The starting design is a 118-residue nanobody with no dependable predicted position on its target, 6-carboxy-5,6,7,8-tetrahydropterin synthase.

Target sequence: MITVTVKHHMSAGHRILGLDGPGSKCANLHGHTFGIEWTFRTDSTDVGAIEFAAVKATLRGWIDEHMDHGYLVDIGDVVLRDFLVAQDLKCFMVSGPPTTERIAATIAHATGRLVAANLIRVTVTEGPHNAATWEAEQ

Starting nanobody: EVQLVESGGGLVQPGGSLTLSCAASGFTIGIYYTAWYRQAPGKKRELVAGVNWDGSTTYMDSVKGRFTISRDNAKNSVYLQMNSLRAEDTAVYYCAAGENLSLRTQYWGQGTLVTVSS

Predicted complex (target, then binder):
Amino acid sequence: MITVTVKHHMSAGHRILGLDGPGSKCANLHGHTFGIEWTFRTDSTDVGAIEFAAVKATLRGWIDEHMDHGYLVDIGDVVLRDFLVAQDLKCFMVSGPPTTERIAATIAHATGRLVAANLIRVTVTEGPHNAATWEAEQ
Amino acid sequence: EVQLVESGGGLVQPGGSLTLSCAASGFTIGIYYTAWYRQAPGKKRELVAGVNWDGSTTYMDSVKGRFTISRDNAKNSVYLQMNSLRAEDTAVYYCAAGENLSLRTQYWGQGTLVTVSS
């Protein structure tokens, strides 16, 4: 089995409401540089089976267009969502609190629409010490 | 050749109901975020209700409990059921779909007029 890795990053804002105790500070609007790593499986070394440069350009371009320098907003965060929309500010909606885990899953879903390659893993890092990984079902 | 076509607008009395429909062609509506926006004359376009690819829904506060968004993947369509209509609901209603909430990157329908008046 051969794996191919694509890496990128984005600067994005988010907030996570409803946490108590030490996690409550994530309810402030704040930003991170998120690292993104996609891992694809291929069963062939044939160049025609995977166009690595095209996959990389597509995924990086999608991140740059839709998430980078914007906000990752919870669909249920009506106050922030409606403000961002009313001000025509760049924002990407997620289906719940925009945790690193949910961001990884969201990127994985989008990747399935964008490329035909066999995605097996997406890892998102948030700062130097936090990461979440989505893995395809075996 | 992506296209969104709204229908179901019209004149209705206060307290009445309407169902708006949005039929998509050229793409699969269920894999994107799809929403209804509205715009009254001289006002900014505002998000009314949305449904994400995983089925999660949300509403602006003033319509919550009165409006229901739904999606029929088999018909490649999204609907807005509007109950207990009020004069302030009068607007052109637009269907939109896309990867994010930016007005610049969404696909838009032509709009359908809803008028709530006696």

Nothing here is measured in a lab: the structures and the effect of every change are computed predictions. Residues are numbered sequentially along each chain, without an antibody numbering scheme. Each step alters the current lead, the best design so far, and is judged against it.

## Step 1: S56T+N100S

After S56T+N100S, is the nanobody predicted to bind more or less avidly? More avidly, it seems, and this becomes the current lead. A definite pose emerges, with T56 in the binder's CDR2 loop resting against target I75 and S95, and S100 in CDR3 against target F92. Since the changes arrive together, neither can claim the credit alone.

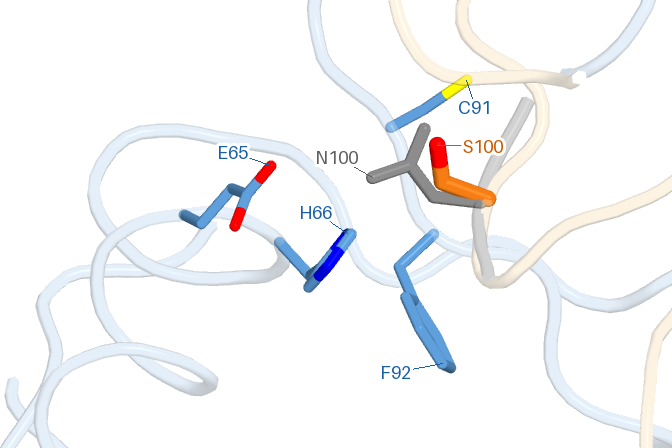
N100S beside target E65, H66, C91 and F92, with the old side chain gray, the new one orange and target residues blue. Each close-up shows one of several predicted models, with close polar atoms joined by dashes; the description keeps to bonds found in a majority of the models.

## Step 2: Y59Q

Does Y59Q weaken the predicted interaction? Yes, it does. Tyrosine and glutamine at this CDR2 position both only graze target V78 and R81, so the contacts don't explain the loss.

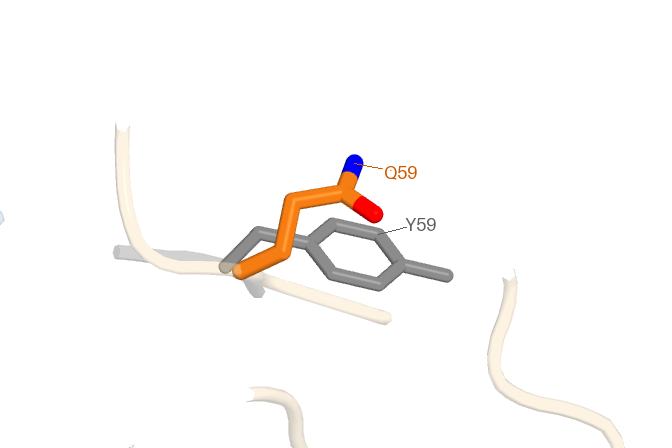
Y59Q, with no target residue near enough to draw.

## Step 3: Y33F

What verdict would you give Y33F? Very favourable: predicted binding rises sharply, and the change stays. In CDR1, Y33 leans on target M93, while F33 reaches target I75 too. Removing the hydroxyl probably lets the ring settle better against these greasy side chains.

Elsewhere, binder S100 gains a hydrogen bond to target H66. The design improves even though binder L101 leaves target R81 and binder R104 loses its hydrogen bond and salt bridge to target D88.

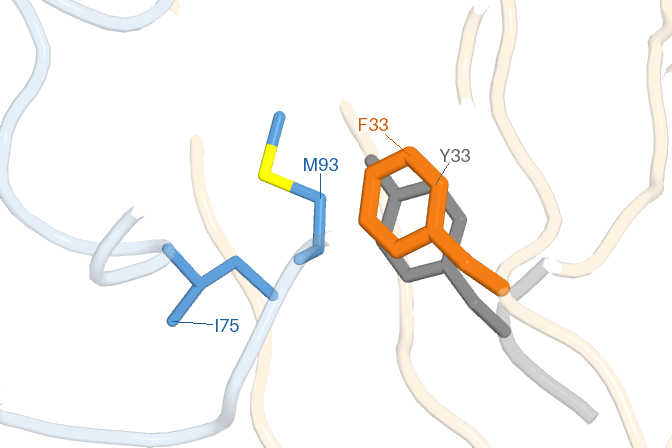
Y33F with target I75 and M93.

## Step 4: N52L

How does N52L compare with the current lead in predicted affinity? It falls short. N52 in CDR2 hydrogen-bonds to target S95, whereas leucine can only lie against target I75, V94 and S95. Binder S100 also trades its bond to target H66 for one to the backbone of target C91. The extra packing, and new contacts with target R81, apparently fail to repay the lost polar bonds.

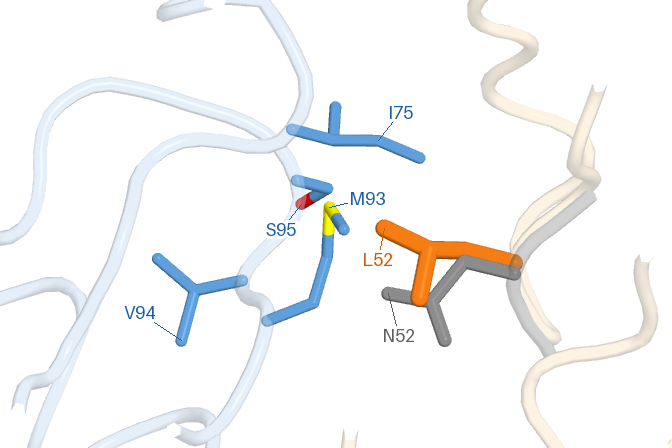
N52L with target I75, M93, V94 and S95.

## Step 5: T58W

With T58W, should we expect more or less avid binding? Much less, the prediction says. T58 in CDR2 sits against target I75 and hydrogen-bonds to that residue's backbone and to target R81. Tryptophan covers target I75, V78 and R81 but forfeits those bonds. Its bulk may also unsettle the fit, since binder framework residues Y37 and K44 lose touch with target V85 and A86.

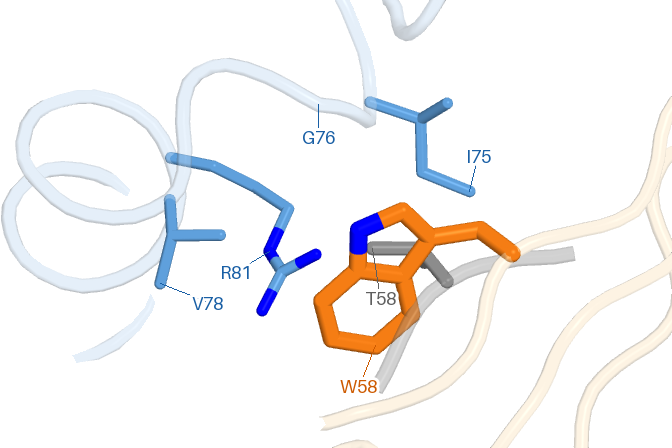
T58W with target I75, G76, V78 and R81.

## Step 6: Y59P

Does Y59P weaken the modelled interaction? Yes, severely. Tyrosine's glancing contact with target V78 and R81 disappears, as do the bond from binder T58 to the target I75 backbone and the framework contacts with target V85 and A86. Proline may distort the backbone beside T58. With glutamine also losing, Y59 might matter mainly by supporting the nanobody's own shape.

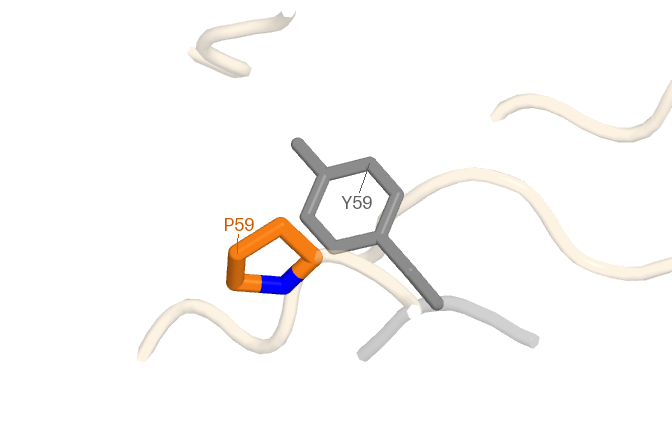
Y59P, with no target residue within drawing range.

## Step 7: T58V+S100K

What is the verdict on T58V+S100K? Very unfavourable: computed binding drops steeply. Valine has threonine's shape without the hydroxyl, so it still touches target I75 but loses the hydrogen bonds to target I75 and R81. K100 gives up serine's bond to target H66 and merely brushes target C91. Its binder neighbours E99 and L101 lose their bonds to target W62 and C91, respectively. Either change could be responsible.

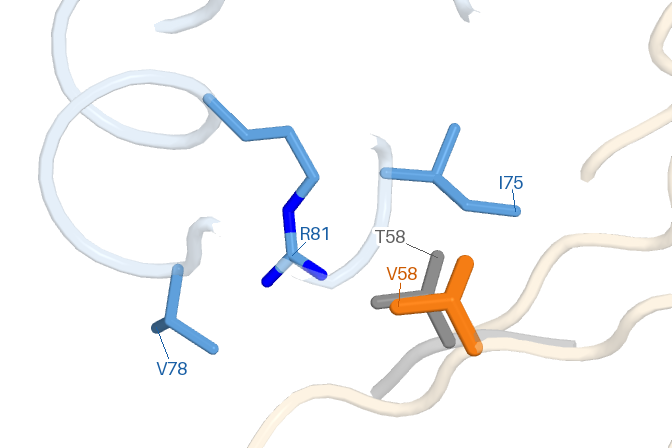
T58V with target I75, V78 and R81.

## Step 8: T58R

Where does T58R stand against the current lead in predicted affinity? Far below it. Threonine's hold on target I75 and R81 gives way to a complex with no reliable pose. A long, positive side chain may be unwelcome beside target R81, though there are no trustworthy new contacts to confirm that.

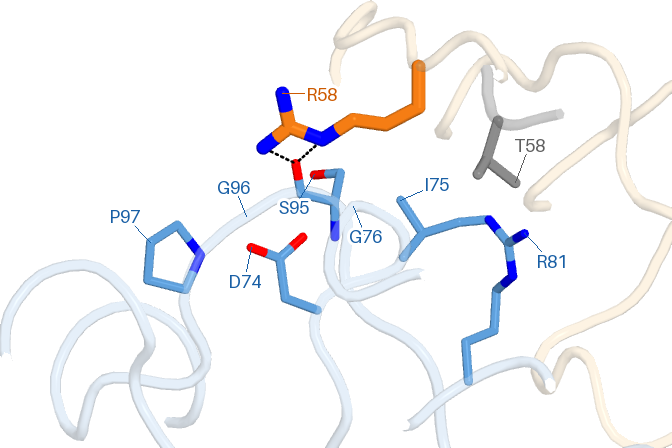
T58R with nearby target residues, including D74, I75, R81 and S95.

## Step 9: T58W+S100Y

After T58W+S100Y, is modelled binding more or less avid? Far less, it seems. The changes replace small side chains that hydrogen-bond to target I75, R81 and H66 with large rings, and the nanobody can no longer be placed with confidence. T58W is already very costly alone, so the share owed to S100Y is unclear.

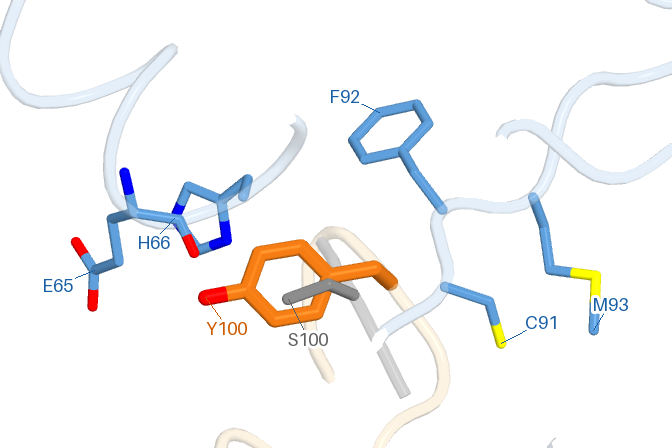
S100Y laid onto the earlier design's pose, with target E65, H66, C91, F92 and M93.

## Step 10: F33I+W53L

Is F33I+W53L predicted to weaken the interaction? Yes, by a wide margin. In the current lead, F33 lies against target I75 and M93, and W53 in CDR2 against target H109. With smaller aliphatic side chains, the pose becomes uncertain. Broad aromatic surfaces may matter here, but this pair cannot tell us which ring is missed.

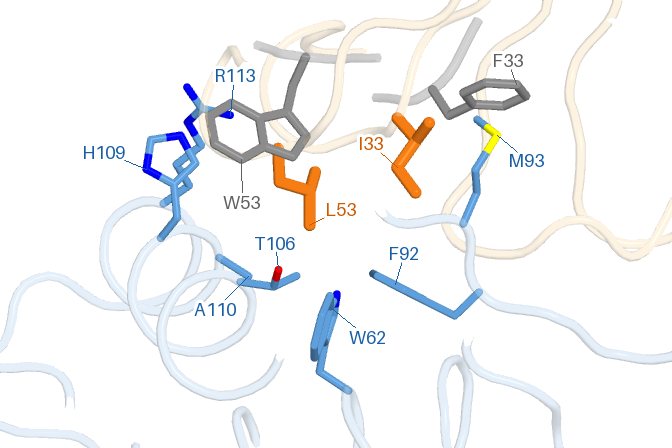
F33I+W53L with target residues including W62, F92, M93, H109 and R113.

## Step 11: D54T

How would you judge D54T? Strongly unfavourable: predicted binding goes well down. D54 in CDR2 hydrogen-bonds to target S95, which threonine hardly reaches. Binder T56 slips from target S95 toward I75, and binder F33 loses target I75. Threonine can form hydrogen bonds, but seems to lack the reach or geometry needed here.

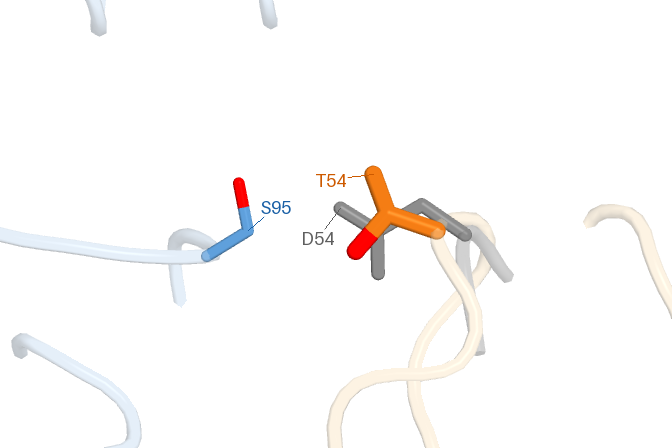
D54T with target S95.

## Step 12: E99L

How does the expected affinity of E99L measure up to the current lead? It comes in lower. E99 in CDR3 nestles against target W62 and H66, hydrogen-bonds to that tryptophan and forms a salt bridge with target R113. Leucine only rests against the arginine, which suggests that the negatively charged carboxylate is what suits this spot.

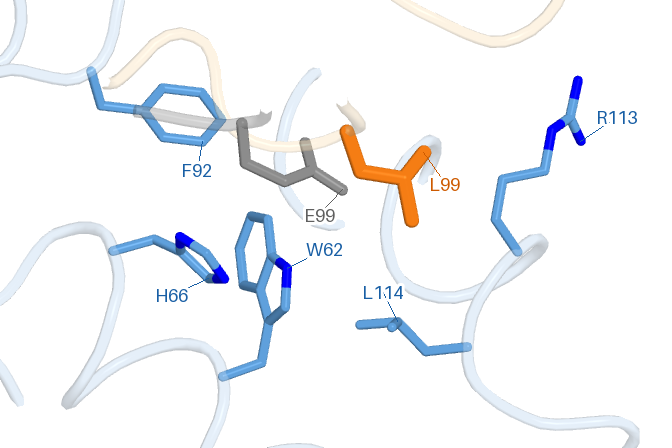
E99L with target W62, H66, F92, R113 and L114.

## Step 13: S102G

Does S102G make predicted binding more or less avid? More avid, and the change joins the current lead. S102 in CDR3 only skims target D88, and glycine has no lasting target contact, although binder T56 picks up contact with target I75. The local contacts don't explain the gain. Perhaps glycine lets the loop bend more comfortably.

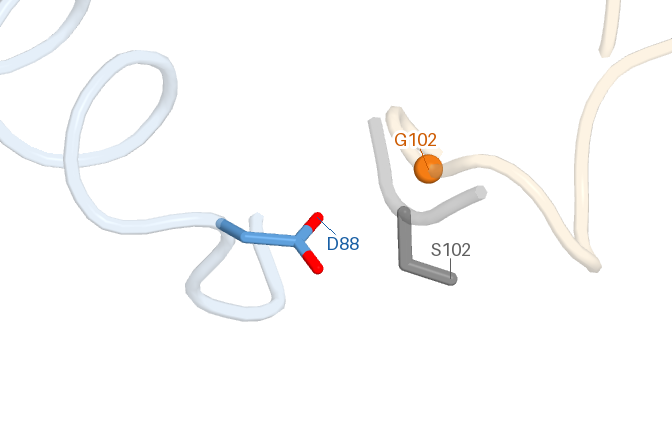
S102G with target D88.

## Step 14: T58S

Does T58S weaken the computed interaction? No, it is essentially unaffected, and the current lead keeps threonine. Serine preserves the contact with target I75 and the hydrogen bonds to its backbone and to target R81, which also gains a bond to the backbone of binder L47. Set beside the other changes at 58, this points to a small side chain with a hydroxyl as the requirement, with threonine's methyl optional.

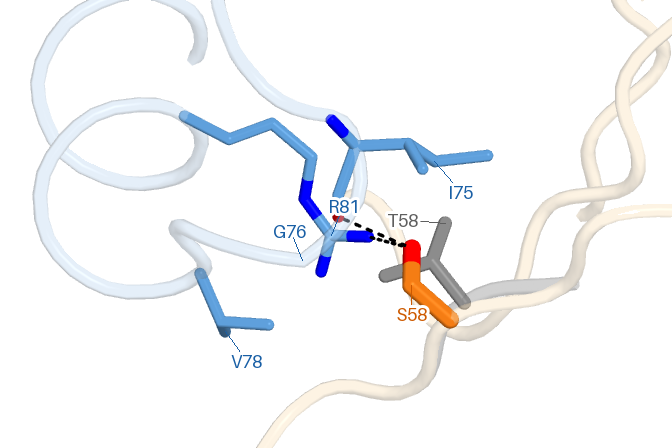
T58S with target I75, G76, V78 and R81.

## Step 15: D54F

What verdict does D54F earn? A very unfavourable one: modelled binding plunges. The hydrogen bond to target S95 is gone, and the ring lies against target T106 and H109. The pose shifts, creating contacts elsewhere but breaking the bonds from binder T58 to the target I75 backbone and from binder E99 to target W62. As with D54T, losing aspartate seems to remove an anchor for CDR2.

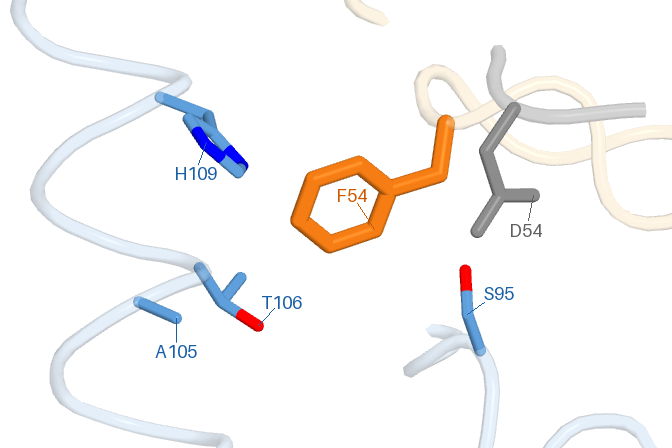
D54F with target S95, A105, T106 and H109.

## Step 16: F33Y+E99R

How does F33Y+E99R compare with the current lead in computed affinity? It falls far short. Y33 still meets target I75 and M93, while R99 abandons target W62 and R113 for a salt bridge with target E65 and a backbone hydrogen bond to target H66. The nanobody shifts, and its T58 loses the bonds to target I75 and R81. F33Y undoes an earlier gain and E99R reverses a charge, so both may contribute.

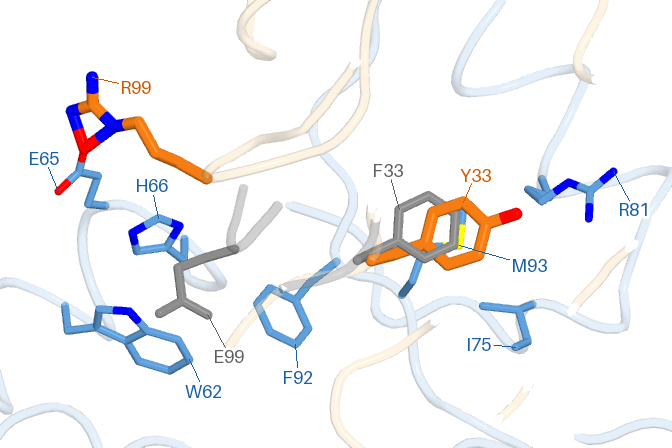
F33Y+E99R with target residues including W62, E65, H66, I75 and M93.

## Step 17: E99V

After E99V, is the nanobody expected to bind more or less avidly? Much less, it appears. Valine touches target W62, H66 and F92 but cannot reproduce glutamate's hydrogen bond to target W62 or its salt bridge with target R113. Next door, binder S100 loses its bond to target H66 and its contact with target F92. As with leucine, hydrophobic contact seems a poor substitute for the carboxylate.

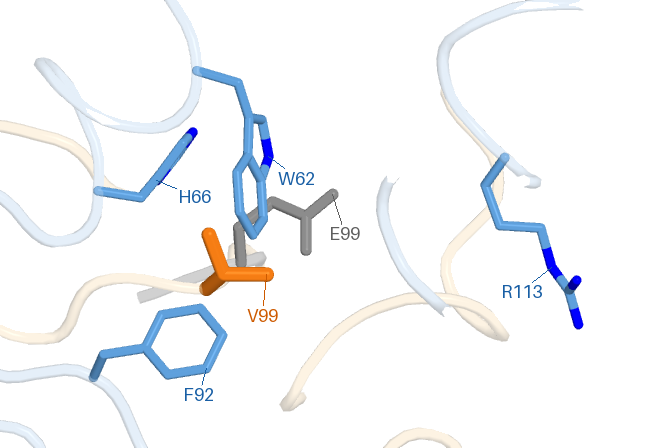
E99V with target W62, H66, F92 and R113.

## Step 18: G102R

Does G102R weaken the predicted interaction? Yes, it loosens it. Where glycine makes no steady contact, arginine lies along target L89 and K90, and binder R104 regains its salt bridge with target D88. However, binder S100 lets go of target H66, and binder L47 of target V85. The new contacts may pull CDR3 out of a better arrangement.

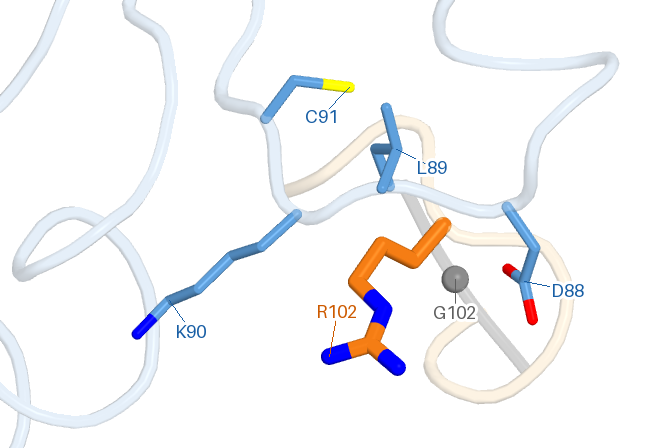
G102R with target D88, L89, K90 and C91.

## What this target wants

The best design carries Y33F+S56T+N100S+S102G. It has a confidently modelled interface and is predicted to bind far better than the start.

Final sequence: EVQLVESGGGLVQPGGSLTLSCAASGFTIGIYFTAWYRQAPGKKRELVAGVNWDGTTTYMDSVKGRFTISRDNAKNSVYLQMNSLRAEDTAVYYCAAGESLGLRTQYWGQGTLVTVSS

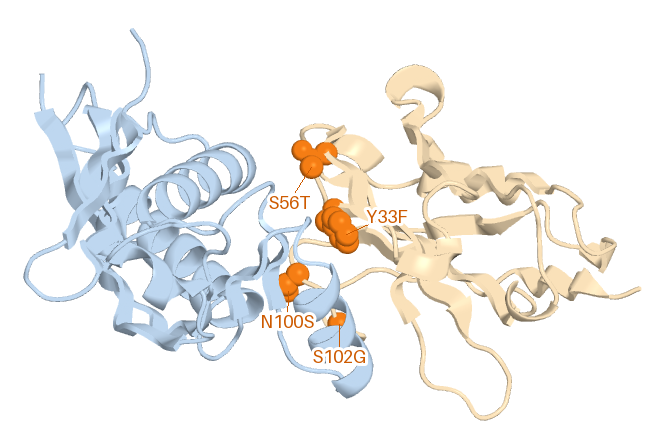
The whole final complex, with the target pale blue, the binder pale orange and side chains that differ from the start as orange spheres.

The predictions favour hydrophobic packing surrounded by well-placed polar groups. Binder position 33 does best as phenylalanine against target I75 and M93. In CDR2, they favour N52 and D54 for hydrogen bonding to target S95, and threonine or serine at 58 for the target's I75 backbone and R81. Binder W53 and T56 add packing, though neither is tested alone, and the framework's Y37, K44 and L47 lie along the target helix bearing R81, V85 and A86.

In CDR3, the predictions favour glutamate at 99 facing target W62 and R113, and glycine at 102. Between them, binder S100 hydrogen-bonds to target H66, and binder L101 pairs backbones with target C91.

They disfavour bulk at binder position 58, glutamine or proline at 59, threonine at 54, arginine at 102, and hydrophobic replacements at 52, 54 or 99. On this surface, extra packing is repeatedly predicted to be a poor trade for a well-placed hydrogen bond.